# Fitting a minibinder to the strand edge of a signal peptidase

How does a small protein grip an exposed β-strand? The strand's backbone needs hydrogen-bond partners, while its greasy side chains need cover from water. That was the problem posed to a 90-residue minibinder by signal peptidase I from *Vibrio parahaemolyticus*.

The target sequence: MVFCPPPSAVIEQALKREYLKYGTCKSGSTPLIKKIMGISGDHLSFDGVVRKNGKPLARFLVHSADSHHRKLPQLKAFTLTDDEFFMMSDYAPKNSFDSRYFGAIQKNAIQGKAVPIFTF

The starting binder: MKINLDGKDYDVEVDDLLKNPALPKFFPKKQENKHVTVYVVDKGDNYRLSFWEFDKNMDPDGTELGTLTFPKKEYDKVVELLKEKAKEYQ

Predicted structure:
């Protein structure tokens, strides 16, 4: 899915720390492309990995600090509502800056379902 | 056909698609640890292709290089032309 993350202090800090690139989104970032990994009713929790409905997603690490020892956002557990998606990178499950740090994305922030067709 | 390339509208023949001067940025020079994945989005009467460059070490989240929107009926031809162009940048 392609989406613009909403304006927030987390996104502003991510831009300053160069986790995200400046672009055309209202938040100041470029659009992001991530996979929907959680939908309405899913319970997300975080203890070194992402847990979905109690099940650890072992590939999806949650770091407390970046490579420069700066503190990363620490989310409290939450349950997704009907209008929310939890977005993560399937390509870079260990080190993506995604919903594990900036939280759920509203359905109306989704610009479209993106299906990969080829790579070069 | 009528296309939109990175927000600009054009009326071109499908065989002339690759002649557009805005298209080369969608095909960056090959570099170690980088690749481009092309995604398709269904836009009703059209498809939109989104070109995303990834760098395993420096940009694992990826950067959108650009978009191309074109009529669905031209899908096979457009994708074939783009794949042939991509081979030139391998």
């Amino acid at each position: 899915m392609v989406f613009c993350p909403p304006p927030s202090a987390v996104i502003e800090q991510a831009l300053k720390r160069e986790y995200l690139k400046y672009g055309t989104c209202k938040s100041g970032s470029t659009p992001l492309i991530k996979k929907i990994m959680g939908i309405s009713g899913d319970h997300l929790s975080f203890d070194g990995v992402v847990r979905k409905n109690g099940k650890p997603l072992a590939r999806f690490l949650v770091h407390s600090a970046d490579s420069h020892h700066r503190k990363l956002p620490q989310l409290k557990a939450f349950t997704l509502t009907d209008d929310e998606f939890f977005m993560m990178s399937d390509y870079a499950p260990k080190n993506s800056f995604d919903s594990r740090y900036f939280g759920a994305i509203q359905k109306n922030a989704i610009q479209g379902k993106a299906v990969p067709i080829f790579t070069f | 056909m009528k296309i939109n390339l990175d927000g600009k509208d054009y009326d071109v023949e499908v065989d002339d698609l690759l002649k557009n001067p805005a298209l080369p940025k969608f095909f960056p020079k090959k570099q170690e640890n980088k690749h481009v994945t092309v995604y398709v989005v269904d836009k009703g009467d059209n498809y939109r292709l989104s070109f995303w460059e990834f760098d395993k070490n420096m940009d694992p989240d990826g950067t959108e290089l650009g978009t191309l929107t074109f009529p669905k009926k031209e899908y096979d031809k457009v994708v074939e032309l783009l794949k042939e162009k991509a081979k030139e940048y391998q």

At the outset, the binder's third strand paired with the target between Val115 and Phe120, and a binder loop reached target Lys21 and Lys34. All structures and binding effects here were computed, and would need confirming by experiment. Each trial made one or two swaps in the current lead, the best binder so far.

## Trial 1: p.Val38Ser

For the p.Val38Ser variant, predicted affinity held steady. Serine kept this third-strand position's backbone hydrogen bonds to target Ile117 and Phe118, but lost the packing against Ile117. New contacts, including binder Phe51 with target Phe118, may have compensated. Valine stayed.

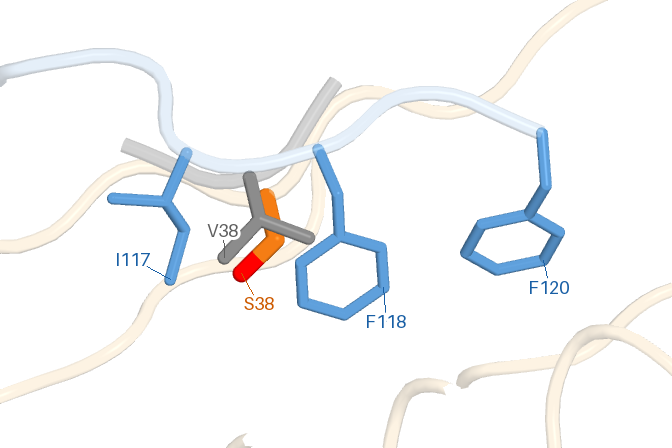
The p.Val38Ser swap beside target Ile117, Phe118 and Phe120, with the old side chain gray, the new orange and the target blue. Each close-up shows one of several predicted models, with close polar atoms joined by dashes; the text goes by what most predictions agree on, which may be fewer bonds.

## Trial 2: p.Phe27Val and p.Phe54Val

Following p.Phe27Val and p.Phe54Val, the modelled complex showed essentially unchanged binding. Loop residue 27 still reached target Phe120, while residue 54, on the fourth strand, now only grazed target Tyr91. Neither binder ring seemed essential, though both were retained.

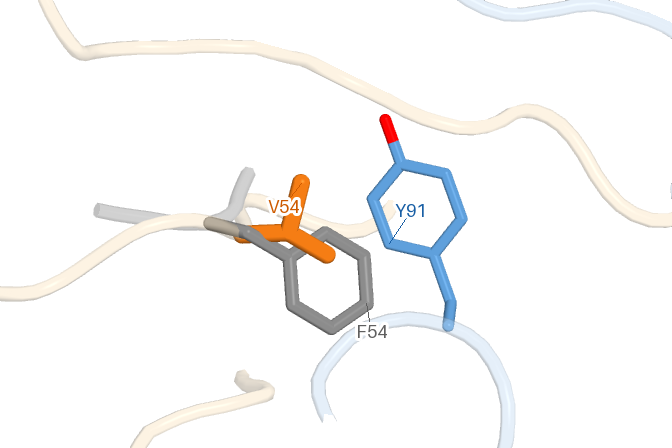
The p.Phe54Val swap near target Tyr91, with the old binder overlaid on the new pose.

## Trial 3: p.Val36Met and p.Tyr39Phe

Modelling p.Val36Met with p.Tyr39Phe suggested similar binding. Both third-strand positions kept their target partners: Phe120 for residue 36, and Ile33, Ala114, Val115 and Pro116 for residue 39. The tyrosine hydroxyl looked dispensable, but neither swap was adopted.

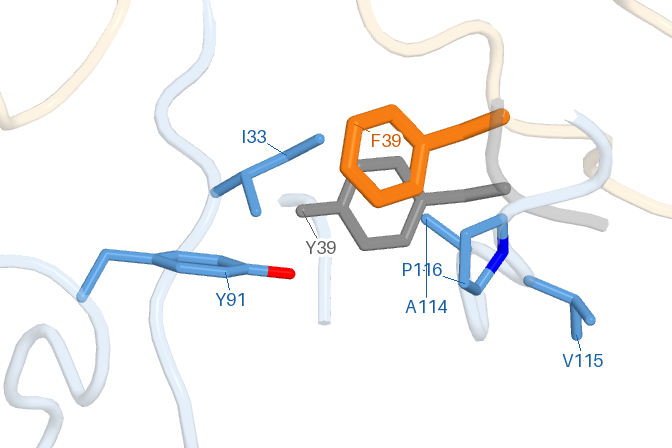
The p.Tyr39Phe swap among target Ile33, Ala114, Val115 and Pro116.

## Trial 4: p.Trp52Phe

For p.Trp52Phe, predicted affinity improved. The smaller fourth-strand ring stayed against target Ile33 and traded Leu32 for Pro31. Elsewhere, binder Lys43 and Arg48 gained hydrogen bonds to target Gln111, as did binder Glu64 to target Thr30, so the benefit may have come from the wider interface resettling. This became the current lead.

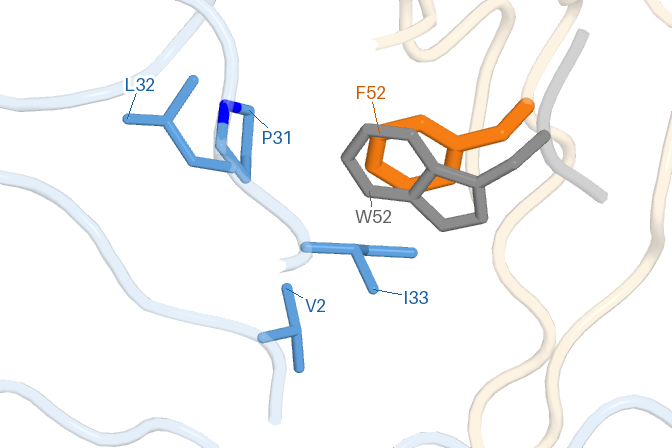
The p.Trp52Phe swap beside target Pro31, Leu32 and Ile33.

## Trial 5: p.Pro60Asn

After p.Pro60Asn, computed binding was much the same. The loop proline had rested against target Tyr91 and Ala92, whereas asparagine merely brushed Tyr91. That packing apparently mattered little, and the current lead stood.

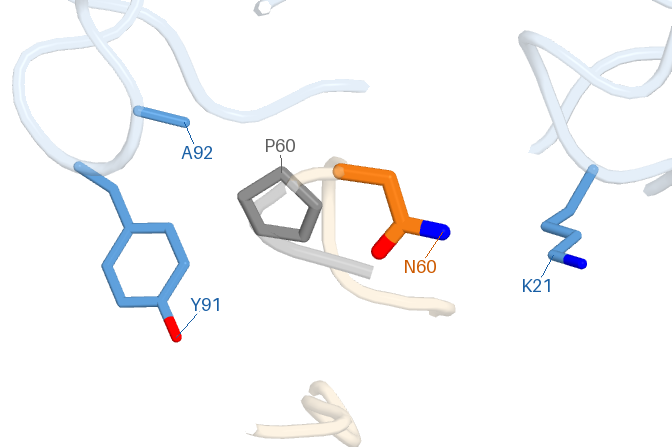
The p.Pro60Asn swap near target Lys21, Tyr91 and Ala92.

## Trial 6: p.Val41Leu and p.Phe52Trp

Evaluating p.Val41Leu with p.Phe52Trp suggested unchanged binding. Both larger side chains reached target Val2, and the restored tryptophan recovered Leu32, but hydrogen bonds from binder Arg48 and Glu64 disappeared. Gains and losses perhaps cancelled, and the pair was set aside.

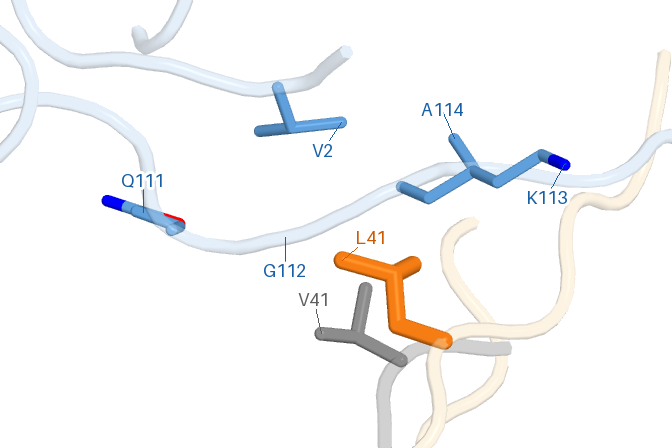
The p.Val41Leu swap beside target Val2, Gly112 and Ala114.

## Trial 7: p.Val36Thr

With p.Val36Thr, predicted affinity rose. Threonine resembles valine in shape, with a hydroxyl replacing a methyl, and it kept the same backbone pairing and packing with target Phe120. The contacts did not explain the gain. The swap was carried forward.

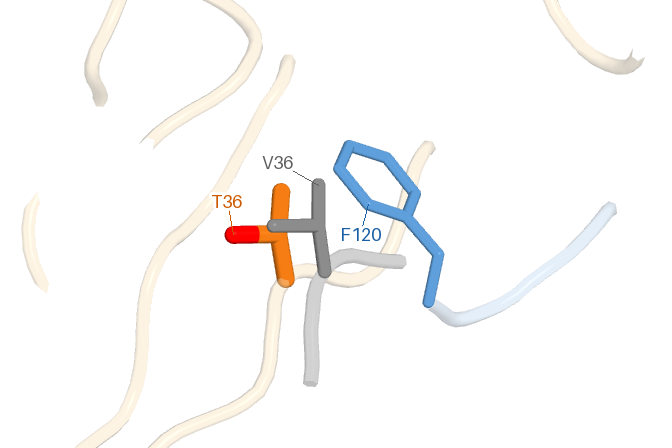
The p.Val36Thr swap against target Phe120.

## Trial 8: p.Val41Ala and p.Lys43His

Following p.Val41Ala and p.Lys43His, the modelled complex showed severely impaired binding. On the third strand, valine had covered target Gly112 and Ala114; alanine scarcely reached the surface. In the next loop, histidine lost lysine's hydrogen bond to the target's Gln111 backbone. Shorter reach at either position could have been responsible, and both swaps were dropped.

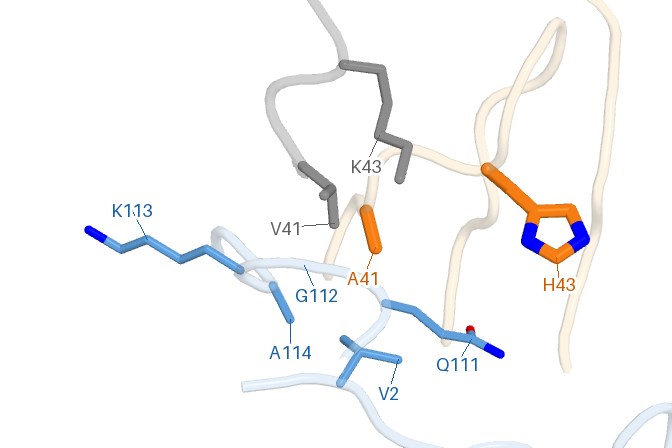
The p.Val41Ala and p.Lys43His swaps along target Gln111 to Ala114.

## Trial 9: p.Val40Leu and p.Glu64Leu

Modelling p.Val40Leu with p.Glu64Leu suggested poorer binding. Binder Leu40 kept its backbone bond to target Val115 but nestled only against Ile117. On the fifth strand, Leu64 still met target Pro31 but lost the hydrogen bond to Thr30. Valine's β-branched shape may suit the paired strand better, though neither swap was isolated. Neither was kept.

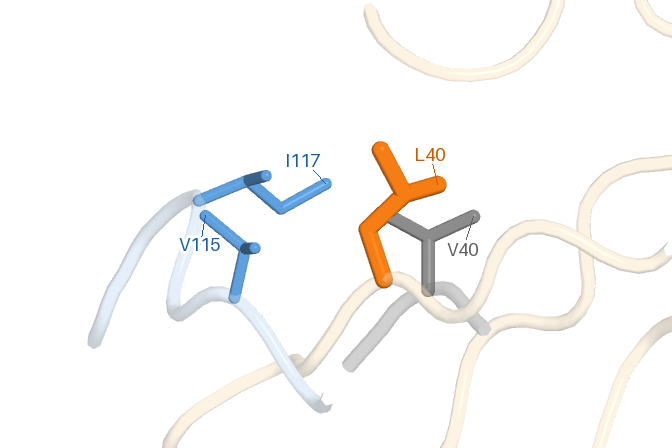
The p.Val40Leu swap beside target Val115 and Ile117.

## Trial 10: p.Arg48Gln and p.Leu49Met

For the p.Arg48Gln and p.Leu49Met variant, predicted affinity declined. On the fourth strand, methionine made fuller contact with target Ile117, but glutamine lost arginine's hydrogen bond to target Gln111. Binder Lys43 and Glu64 lost their hydrogen bonds too. The extra packing seemingly could not repay those losses, and the current lead remained.

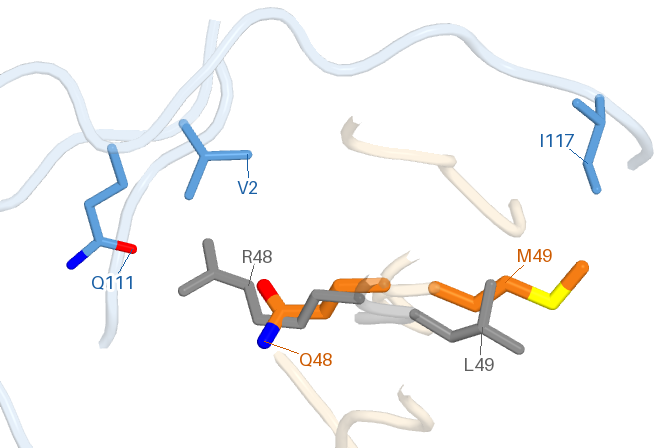
The p.Arg48Gln and p.Leu49Met swaps near target Val2, Gln111 and Ile117.

## Trial 11: p.Lys43Tyr and p.Phe52Val

After p.Lys43Tyr and p.Phe52Val, computed binding was far weaker. Tyrosine lay against target Pro31 instead of bonding to the Gln111 backbone, and valine gave up phenylalanine's hold on target Pro31 and Ile33. A polar link and a hydrophobic contact vanished together, so the blame could not be divided. The pair was discarded.

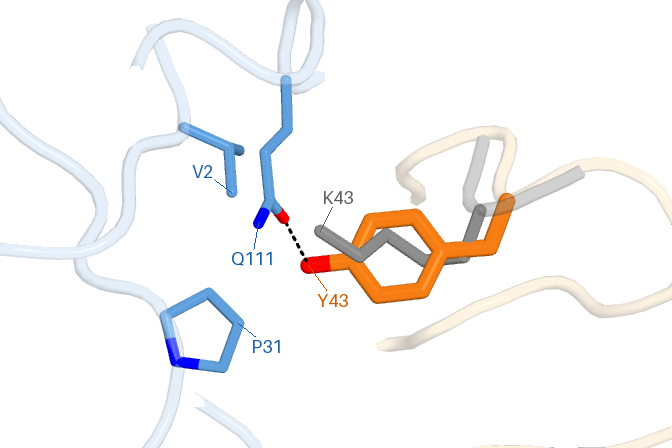
The p.Lys43Tyr swap near target Pro31 and Gln111, with the old binder overlaid on the new pose.

## Trial 12: p.Met58Asp and p.Pro60Asn

Evaluating p.Met58Asp with p.Pro60Asn predicted better binding. Where methionine had only skimmed target Lys21, aspartate formed a salt bridge. In the same binder loop, Asp61 gained a backbone hydrogen bond to that lysine, while Asn60 found no lasting partner. Since p.Pro60Asn alone had been neutral in an earlier lead, the new charge was the likelier cause. Both swaps went forward.

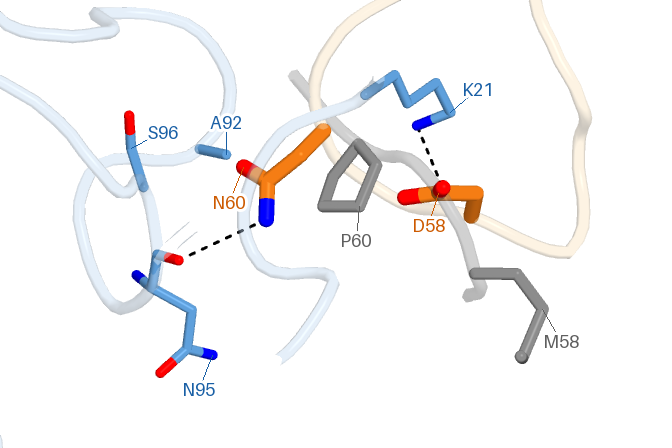
The p.Met58Asp and p.Pro60Asn swaps near target Lys21, Ala92, Asn95 and Ser96.

## Trial 13: p.Val40Leu and p.Arg48Ala

With p.Val40Leu and p.Arg48Ala, predicted affinity fell sharply. Leucine again lost side-chain contact with target Val115, and alanine's methyl could not hydrogen-bond to target Gln111. The binder's Lys43 hydrogen bond and Asp58 salt bridge also went, suggesting that the disturbance had spread. Both swaps were rejected.

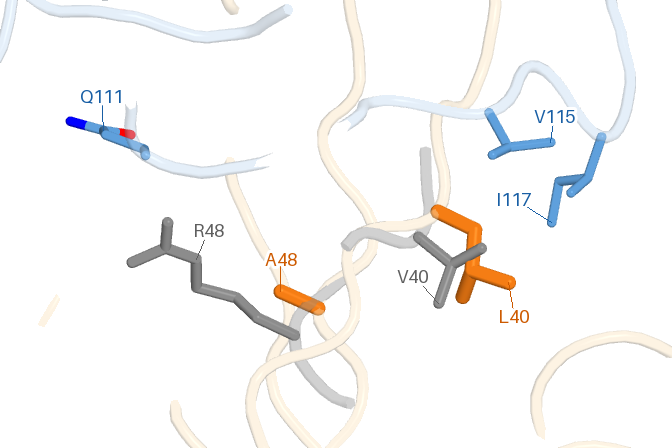
The p.Val40Leu and p.Arg48Ala swaps beside target Gln111, Val115 and Ile117.

## Trial 14: p.Val79Ile

Following p.Val79Ile, the modelled complex bound about as before. From the third helix, valine had lightly touched target Ile117 and Phe118; the longer isoleucine settled onto Ile117. More packing here apparently added little, so valine remained.

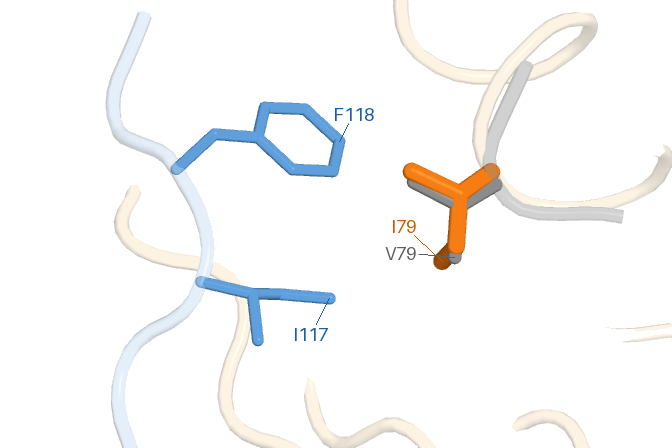
The p.Val79Ile swap beside target Ile117 and Phe118.

## Trial 15: p.Thr37Ile and p.Tyr39Phe

Modelling p.Thr37Ile with p.Tyr39Phe suggested no real change in binding. Isoleucine lost threonine's hydrogen bond to target Thr119 and loosened from Pro116, while phenylalanine again preserved tyrosine's contacts. Neither third-strand hydroxyl appeared critical, and the current lead was unchanged.

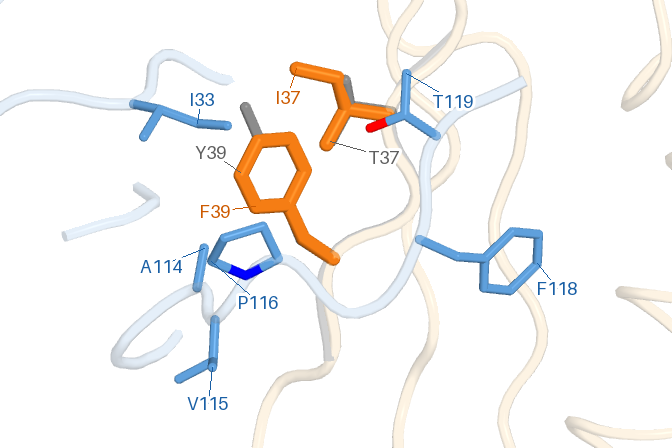
The p.Thr37Ile and p.Tyr39Phe swaps near target Ile33, Pro116 and Thr119.

## Trial 16: p.Val41Ile

For p.Val41Ile, predicted affinity stayed level. Isoleucine retained target Gly112 and Ala114 and added Val2, as leucine had. Valine seemed large enough already, and it stayed.

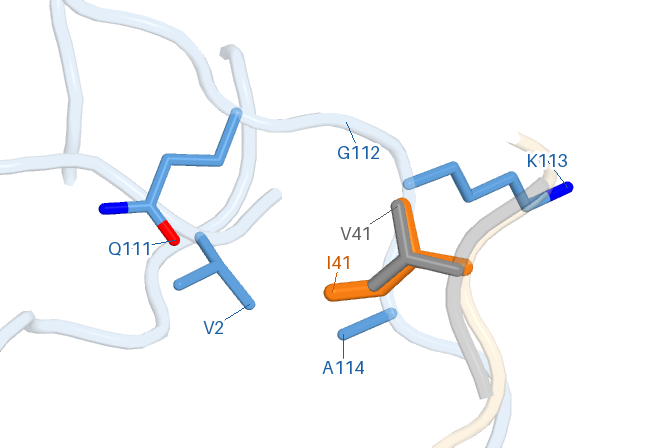
The p.Val41Ile swap beside target Val2, Gly112 and Ala114.

## Trial 17: p.Phe54Tyr and p.Thr63Val

After p.Phe54Tyr and p.Thr63Val, the modelled complex showed improved binding. Binder residue 54, by now without a consistent partner, gained a glancing contact with target Ile33. On the fifth strand, valine leaned against target Lys21, which threonine had only brushed. Lysine's hydrocarbon stem can suit a nonpolar neighbor, but neither swap could be credited alone. Both were kept.

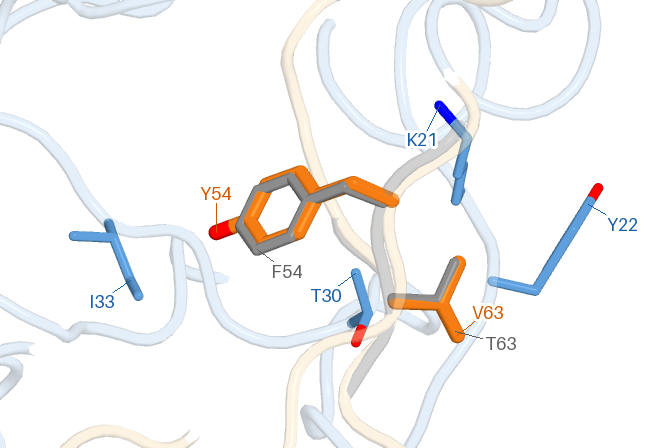
The p.Phe54Tyr and p.Thr63Val swaps near target Lys21, Tyr22, Thr30 and Ile33.

## What this target wants from a binder

The best design came from trial 17 and carried p.Val36Thr, p.Trp52Phe, p.Phe54Tyr, p.Met58Asp, p.Pro60Asn and p.Thr63Val. It was predicted to bind far better than the starting binder, with a confidently modelled interface.

The final sequence: MKINLDGKDYDVEVDDLLKNPALPKFFPKKQENKHTTVYVVDKGDNYRLSFFEYDKNDDNDGVELGTLTFPKKEYDKVVELLKEKAKEYQ

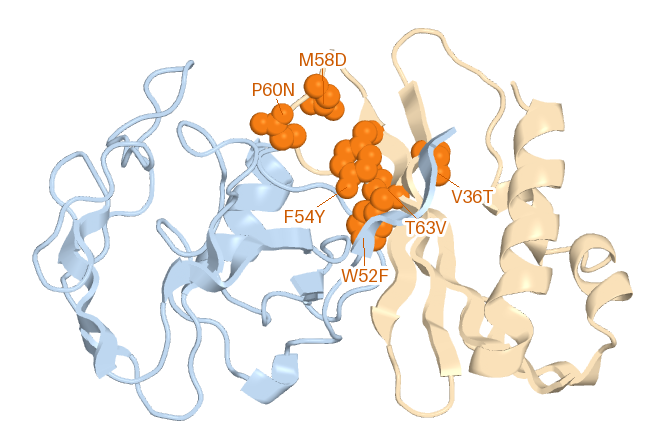
The final complex, with the target pale blue, the binder pale orange and the changed side chains as orange spheres.

The predictions favored a binder strand paired through residues 36, 38 and 40 with the target's Val115 to Phe120 stretch. Along that strand, they supported threonine at 36, an aromatic ring at 39, valine at 40 and an aliphatic side chain at least as large as valine at 41.

Around this core, they favored binder Phe52 against target Pro31 and Ile33, and long hydrogen-bond donors, Lys43 and Arg48, reaching target Gln111. An acidic binder loop of Asp58, Asp59 and Asp61 complemented target Lys21 and Lys34, and binder Tyr54 and Val63 were favored as a pair.

Extra bulk at binder position 41 or 79 brought no predicted gain. The changes to avoid, though seen only in paired swaps, were those that broke the links to target Gln111, shrank binder residue 41 to alanine or 52 to valine, or put leucine at 40.